# Substitutions in a nanobody against CysO

The starting design is a nanobody (VHH) modelled against the strands and loops of the sulfur carrier protein CysO from Methanomicrobiales. All structures and binding outcomes here are computer predictions, not measurements.

Target sequence: MKITVKAFATFREVMDMQLELEFPKGTTVRTLLSDLTARYEGLYDLMFSAPDTLRDFVNILKNGRNIHFITGLDTSLDEGDLIALFPPAAGG

Starting design: QLQLVESGGGLVQAGGSMRLSCAASGSISNSLMGWHRQAPGKQRELVAAIFGGDTLYDDSVKGRFTISRDNTKNTVYLQMNSLKVEDTAVYYCARLGSGGNGEDYWGQGTQVTVSS

This is the structural model for those sequences.
Amino acid sequence: MKITVKAFATFREVMDMQLELEFPKGTTVRTLLSDLTARYEGLYDLMFSAPDTLRDFVNILKNGRNIHFITGLDTSLDEGDLIALFPPAAGG
Amino acid sequence: QLQLVESGGGLVQAGGSMRLSCAASGSISNSLMGWHRQAPGKQRELVAAIFGGDTLYDDSVKGRFTISRDNTKNTVYLQMNSLKVEDTAVYYCARLGSGGNGEDYWGQGTQVTVSS
């Protein structure tokens, strides 16, 4: 299962701006973020305020839909998904 | 409650241009804002999103559409150039994420019809 990840704003300072990754069918956003935070030093602290708790204003879109309106970190990934990662607003 | 009201839709010939506006009832300066569209018989799909100085576009509109915003007017714009019949849809403004709860707000939509 192939997934495209795009990082925006300050996330681009700690991770690659665009990635193409492969995961087993049934992989969730939680698993994706665990993989990314293991690859990129500093990314965990920018995304999470506590285990399994995203920082306020971290927004993750699955094909343009915020995962908060799906099932949050339990949101399933599908073949060809675009996952866009937006950090808290700059300057904010 | 944040309210979003779209305007600027209508009938346009293929190859033409149109600008949509989305007026918000409150501040959008810290918000992830976007435009989605829904063609007849299809699911609503992302067209463009804007967050700070960053933008994201669906590949089908890249190079033709431009999202922008004016934070002093609490307004998001979608400039649509080189319109195609395939761009015919109801266009929705949305707040796709913000501070606190990350609530999702949608406007009622504005119709864009592109004739050949």
């Amino acid at each position: 299962m192939k997934i495209t990840v795009k990082a925006f704003a300050t996330f681009r300072e700690v991770m690659d701006m665009q990635l193409e990754l492969e995961f087993p069918k049934g992989t969730t956003v939680r698993t994706l973020l665990s993989d990314l935070t293991a690859r990129y030093e500093g990314l965990y602290d920018l995304m999470f305020s506590a285990p399994d708790t995203l920082r306020d204003f971290v927004n993750i879109l699955k094909n343009g839909r915020n995962i908060h309106f799906i099932t949050g970190l339990d949101t399933s990934l599908d073949e060809g998904d675009l996952i866009a990662l937006f950090p808290p607003a700059a300057g904010g | 409650q944040l309210q979003l009201v779209e305007s600027g839709g209508g009938l346009v010939q293929a190859g033409g241009s149109m600008r949509l506006s989305c007026a918000a009832s409150g501040s959008i300066s810290n918000s992830l804002m976007g435009w989605h569209r829904q063609a007849p018989g299809k699911q609503r799909e992302l067209v463009a999103a804007i967050f700070g100085g960053d933008t994201l576009y669906d590949d089908s509109v890249k190079g033709r559409f431009t999202i922008s915003r004016d934070n002093t007017k609490n307004t998001v714009y979608l400039q649509m150039n080189s319109l195609k019949v395939e761009d015919t849809a109801v266009y929705y403004c949305a707040r796709l994420g913000s501070g606190g709860n990350g609530e999702d707000y949608w406007g009622q939509g504005t119709q864009v019809t592109v004739s050949s």

Numbering runs sequentially along each chain, not by an antibody scheme.

All three binding loops (CDRs) take part. Leu32 in CDR1 rests on target Leu61 and Phe86. In CDR2, Phe51 covers target Phe86, Pro87 and Ala89, while Asp54 touches target Phe8, hydrogen-bonds to the Ala9 backbone and forms a salt bridge with Arg12. In CDR3, Leu96 makes a backbone hydrogen bond to target Asn66, and Asp104 lies against target Phe69. From the framework, His36 and Leu46 meet target Gly64, and Lys62 sits near the like-charged target Lys6.

Each mutant is compared with the parent, the best design up to that point.

## Leucine 32 to isoleucine

Problem: What does changing leucine 32 to isoleucine in CDR1 do?

Solution: It is predicted to boost binding, and the mutant becomes the parent. The side chain keeps target Phe86 and trades Leu61 for Asn59. Binder His36 gains packing against target Gly64, and binder Leu56 against target Lys6 and Leu82. Branching nearer the backbone may let the nanobody settle more closely onto the strands.

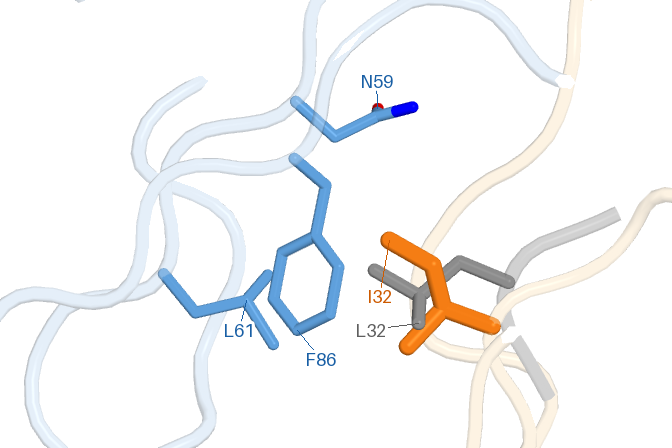
Leucine 32 (gray) to isoleucine (orange), with target Asn59, Leu61 and Phe86 in blue. Here and below, any dashes link polar atoms that lie close in one sampled model; the text counts only contacts that most of the models share.

## Isoleucine 32 to phenylalanine

Problem: How does an aromatic ring fare here, with isoleucine 32 to phenylalanine?

Solution: The substitution is computed to be strongly unfavorable, so Ile32 stays. The mutant has no reliable placement on the target. The ring is plausibly too bulky for the space isoleucine fills beside target Asn59 and Phe86.

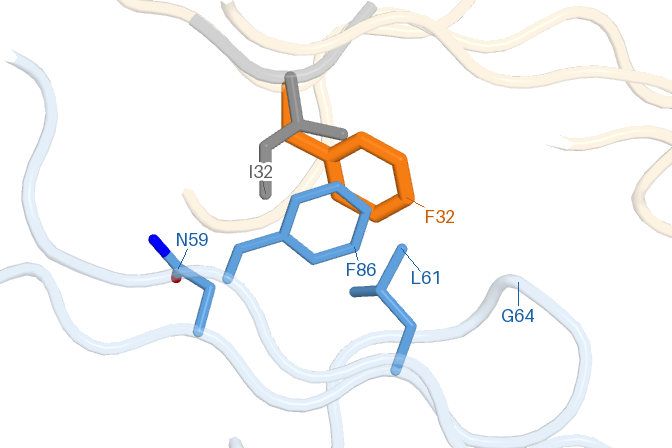
Isoleucine 32 to phenylalanine, overlaid on the parent's pose, with target Asn59, Leu61, Gly64 and Phe86.

## Glycine 102 to asparagine

Problem: What follows from glycine 102 to asparagine in CDR3?

Solution: The change is predicted to be neutral and is not kept. Asparagine lies against target His68 and Phe69, which glycine only grazes, so added contact alone need not improve a design.

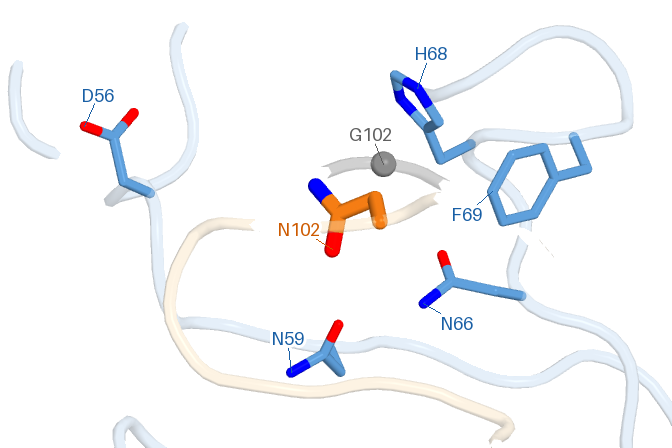
Glycine 102 to asparagine, with target residues including Asn66, His68 and Phe69.

## Threonine 55 to isoleucine

Problem: What is the effect of threonine 55 to isoleucine in CDR2?

Solution: It is predicted to diminish binding, and the parent stands. Threonine only brushes target Phe8 and the mutant's pose is uncertain, so the contacts offer no explanation.

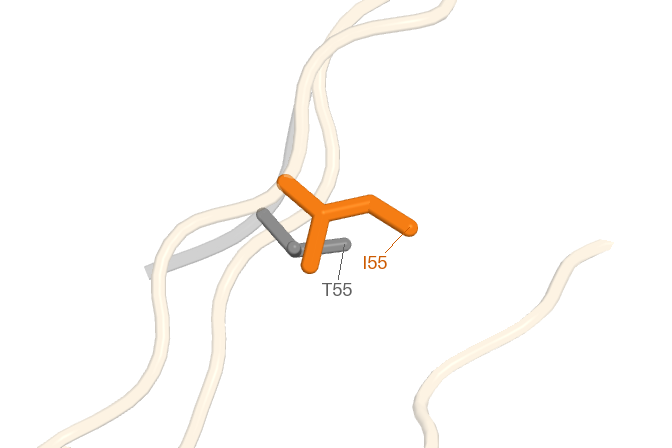
Threonine 55 to isoleucine, with no target residue close enough to draw.

## Leucine 96 to phenylalanine

Problem: How does CDR3 respond to leucine 96 to phenylalanine?

Solution: This mutant is predicted to be highly deleterious and is set aside. Leucine touches target Leu61 while its backbone bonds to target Asn66. No dependable pose emerges for phenylalanine, whose rigid ring may crowd that arrangement.

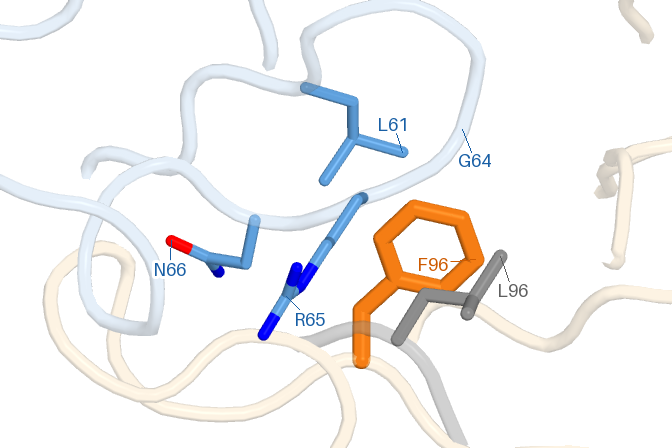
Leucine 96 to phenylalanine, overlaid on the parent's pose, with target Leu61, Gly64, Arg65 and Asn66.

## Asparagine 30 to threonine, phenylalanine 51 to proline, threonine 55 to glutamate

Problem: What happens when asparagine 30 to threonine in CDR1 joins phenylalanine 51 to proline and threonine 55 to glutamate in CDR2?

Solution: Together they are computed to be very unfavorable, and none is kept. In the parent, Asn30 touches target Ala89, and Phe51 covers target Phe86, Pro87 and Ala89. Losing that aromatic cover is a plausible cause, but the mutant cannot be placed reliably and no substitution is isolated.

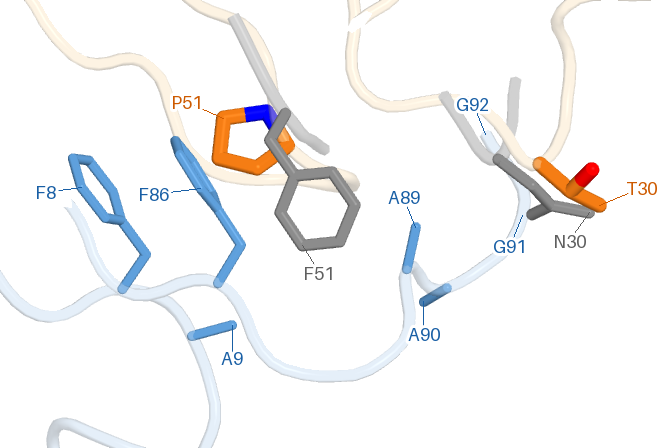
Phenylalanine 51 to proline and asparagine 30 to threonine, with target residues including Phe8, Phe86 and Ala89.

## Leucine 56 to methionine, tyrosine 57 to asparagine, glycine 99 to phenylalanine

Problem: What comes of leucine 56 to methionine and tyrosine 57 to asparagine in CDR2, plus glycine 99 to phenylalanine in CDR3?

Solution: The set is predicted to diminish binding sharply, leaving the parent in place. There, Leu56 nestles among target Lys6, Phe8 and Leu82, binder Tyr57 makes no lasting contact, and Gly99 skims target Phe57. The mutant has no trustworthy pose, and any of the substitutions could be responsible.

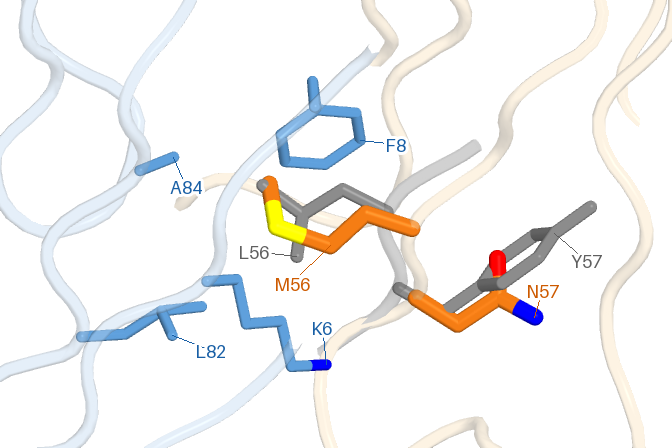
Leucine 56 to methionine and tyrosine 57 to asparagine, with target Lys6, Phe8, Leu82 and Ala84.

## Leucine 96 to methionine

Problem: How does an unbranched side chain fare in CDR3, with leucine 96 to methionine?

Solution: It is computed to be unfavorable, so Leu96 remains. Packing against target Leu61 and the backbone bond to Asn66 give way to glancing contact with Leu61 and Gly64. Flexible methionine may anchor the loop less well.

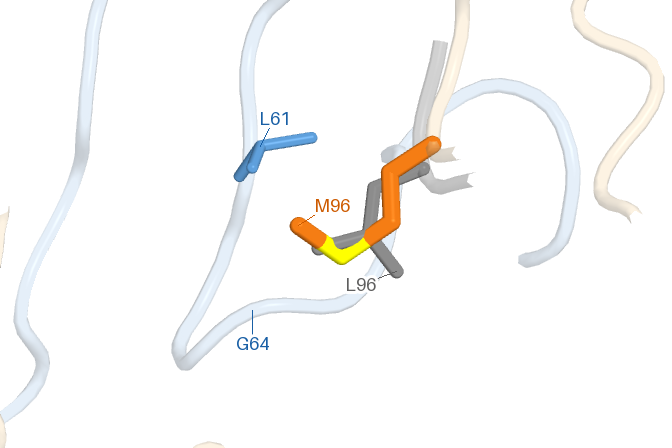
Leucine 96 to methionine, with target Leu61 and Gly64.

## Serine 98 to glycine, glycine 99 to proline, glycine 102 to aspartate

Problem: What do serine 98 to glycine, glycine 99 to proline and glycine 102 to aspartate do together in CDR3?

Solution: The combination is predicted to be beneficial and becomes the parent. Pro99 rests against target Phe57, which glycine hardly reaches. Position 98 still only grazes target Phe57 and Asn59, and position 102 target His68 and Phe69. Proline suits aromatic faces and may stiffen the loop, but the gain cannot be assigned to it alone.

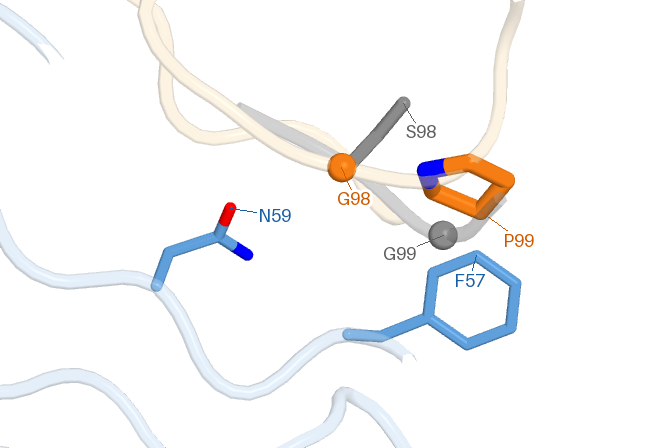
Serine 98 to glycine and glycine 99 to proline, with target Phe57 and Asn59.

## Glycine 97 to leucine

Problem: What results from glycine 97 to leucine in CDR3?

Solution: The prediction is strongly deleterious, and Gly97 is retained. Glycine brushes target Asn59 and Asn66, whereas leucine presses against Asn66 and Phe69, and binder Phe51 gains target Ala9. However, binder Leu96 loses its backbone bond to target Asn66, and binder Asp104 loses a salt bridge that the parent makes with target Arg65. The added bulk may displace the loop from these polar partners.

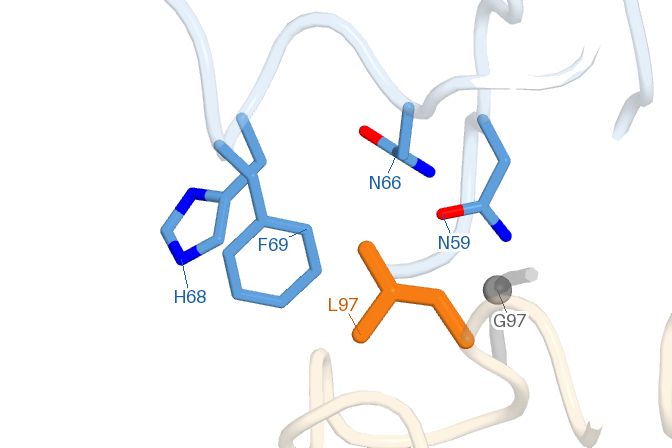
Glycine 97 to leucine, with target Asn59, Asn66, His68 and Phe69.

## Leucine 96 to methionine in the altered CDR3

Problem: With Gly98, Pro99 and Asp102 now in the loop, what does leucine 96 to methionine do?

Solution: It is predicted to diminish binding greatly and is dropped. This time methionine keeps target Leu61 and the backbone bond to Asn66, and adds Gly64, so the contacts do not account for the loss.

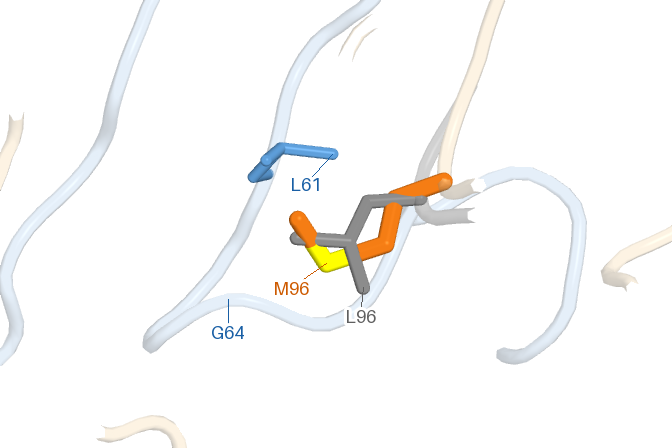
Leucine 96 to methionine, beside target Leu61 and Gly64.

## Aspartate 54 to tyrosine

Problem: How does aspartate 54 to tyrosine in CDR2 affect the design?

Solution: The exchange is computed to be unfavorable, and Asp54 stays. Tyrosine lies against target Phe8, Ala9 and Arg12 but gives up the hydrogen bond to Ala9 and the salt bridge to Arg12. Packing apparently cannot replace a well-placed negative charge.

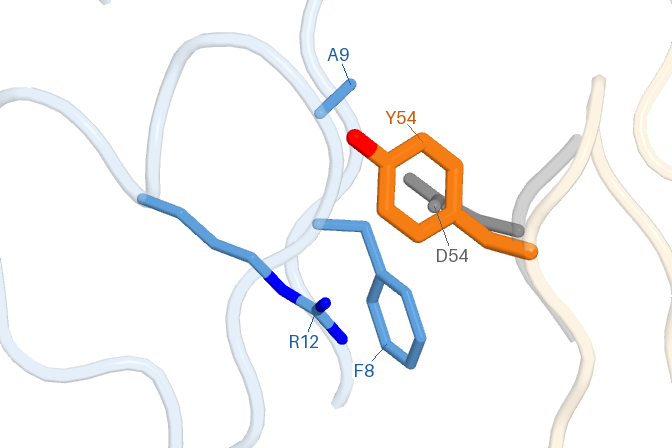
Aspartate 54 to tyrosine, with target Phe8, Ala9 and Arg12.

## Glycine 100 to leucine

Problem: What results from glycine 100 to leucine in CDR3?

Solution: It is computed to be favorable, giving a new parent. Neither residue touches the target steadily, but binder Gly98 gains a backbone hydrogen bond to target Asn59, and binder Asn101 settles against target His68. Leucine may act indirectly, by restricting the loop's shape.

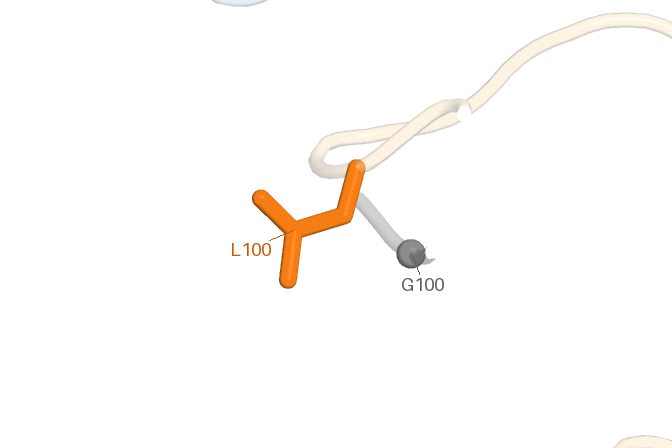
Glycine 100 to leucine, with no target residue near enough to show.

## Isoleucine 32 to leucine

Problem: In this parent, what does reverting isoleucine 32 to leucine in CDR1 do?

Solution: The reversion is predicted to be deleterious, so Ile32 is kept. The side chain trades target Asn59 back for Leu61 while holding Phe86. Binder Leu46 loses target Asn63, and binder Leu56 loses target Lys6, again suggesting that position 32 affects how the whole nanobody sits.

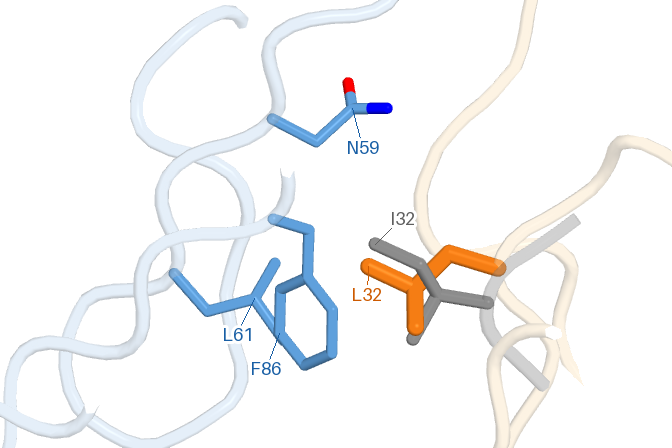
Isoleucine 32 to leucine, with target Asn59, Leu61 and Phe86.

## Glycine 98 to threonine

Problem: How does CDR3 take glycine 98 to threonine?

Solution: Threonine is predicted to diminish binding markedly and is not adopted. The backbone bond to target Asn59 fades to a light touch. Binder Leu96 and Asn101 lose their hydrogen bonds to target Asn66 and Asn59 respectively, and binder His36 loses packing against target Gly64. Threonine may resist a backbone shape that glycine allows.

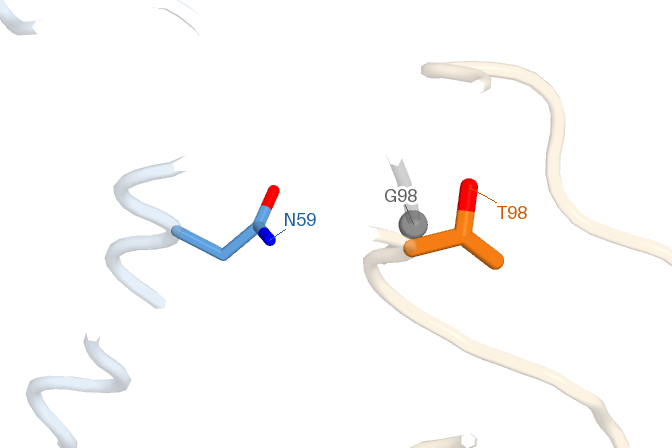
Glycine 98 to threonine, with target Asn59.

## Threonine 55 to valine, leucine 56 to arginine, aspartate 104 to tyrosine

Problem: What is the joint effect of threonine 55 to valine and leucine 56 to arginine in CDR2, with aspartate 104 to tyrosine in CDR3?

Solution: The mutant is computed to be highly unfavorable, and the parent stands. Arginine would put a positive charge where leucine meets target Lys6, Phe8 and Leu82, and tyrosine replaces the aspartate beside target Phe69. Repulsion is plausible, but with several changes and no reliable pose, the cause stays open.

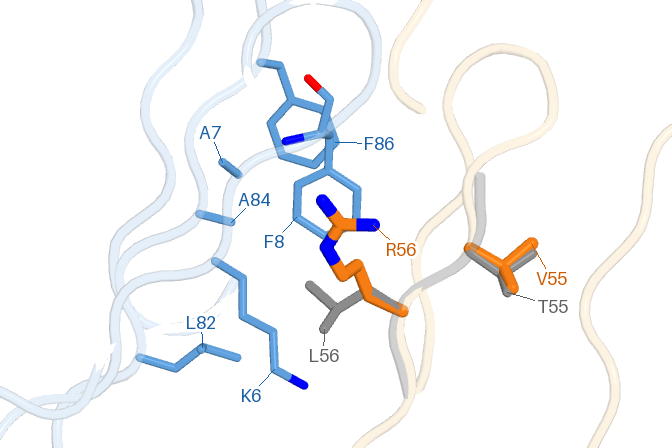
Leucine 56 to arginine and threonine 55 to valine, overlaid on the parent's pose, with target residues including Lys6, Phe8 and Leu82.

## Glycine 98 to tyrosine

Problem: What does glycine 98 to tyrosine bring to CDR3?

Solution: It is predicted to be deleterious, so Gly98 remains. Tyrosine keeps the backbone bond to target Asn59 and adds packing against Phe57, while binder Leu100 reaches target His68. Yet binder Asn101 loses its hydrogen bonds to target Asn59 and His68, and binder Leu46 leaves target Asn63. Like threonine, tyrosine seems to disturb neighboring polar contacts.

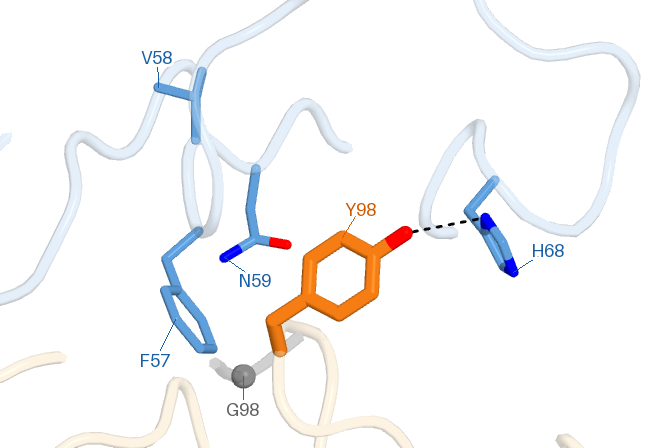
Glycine 98 to tyrosine, with target Phe57, Val58, Asn59 and His68.

## The final design

The best design carries leucine 32 to isoleucine, serine 98 to glycine, glycine 99 to proline, glycine 100 to leucine and glycine 102 to aspartate. Together they are predicted to boost binding greatly over the start, with moderate confidence in the modelled interface.

Final sequence: QLQLVESGGGLVQAGGSMRLSCAASGSISNSIMGWHRQAPGKQRELVAAIFGGDTLYDDSVKGRFTISRDNTKNTVYLQMNSLKVEDTAVYYCARLGGPLNDEDYWGQGTQVTVSS

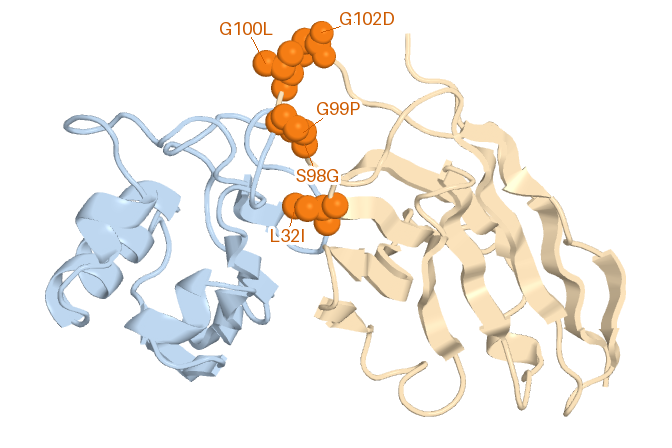
The final complex, with the target pale blue, the binder pale orange and side chains that differ from the start as orange spheres.

## What this target wants

Over the target's strands, the predictions favor fitted hydrophobic side chains: Ile32 and Phe51 around target Phe86, Leu56 against target Phe8 and Leu82, and Leu96 on target Leu61. They also favor a negative charge, Asp54, facing target Arg12.

In CDR3, they favor a loop that preserves hydrogen bonds from Leu96, Gly98 and Asn101 to target Asn66, Asn59 and His68. That means glycine at 97 and 98 and leucine at 100. Proline at 99, against target Phe57, is supported only as part of a combination.

The predictions argue against phenylalanine at binder positions 32 and 96, methionine at 96, isoleucine at 55, and bulk at 54, 97 or 98 that costs hydrogen bonds or salt bridges.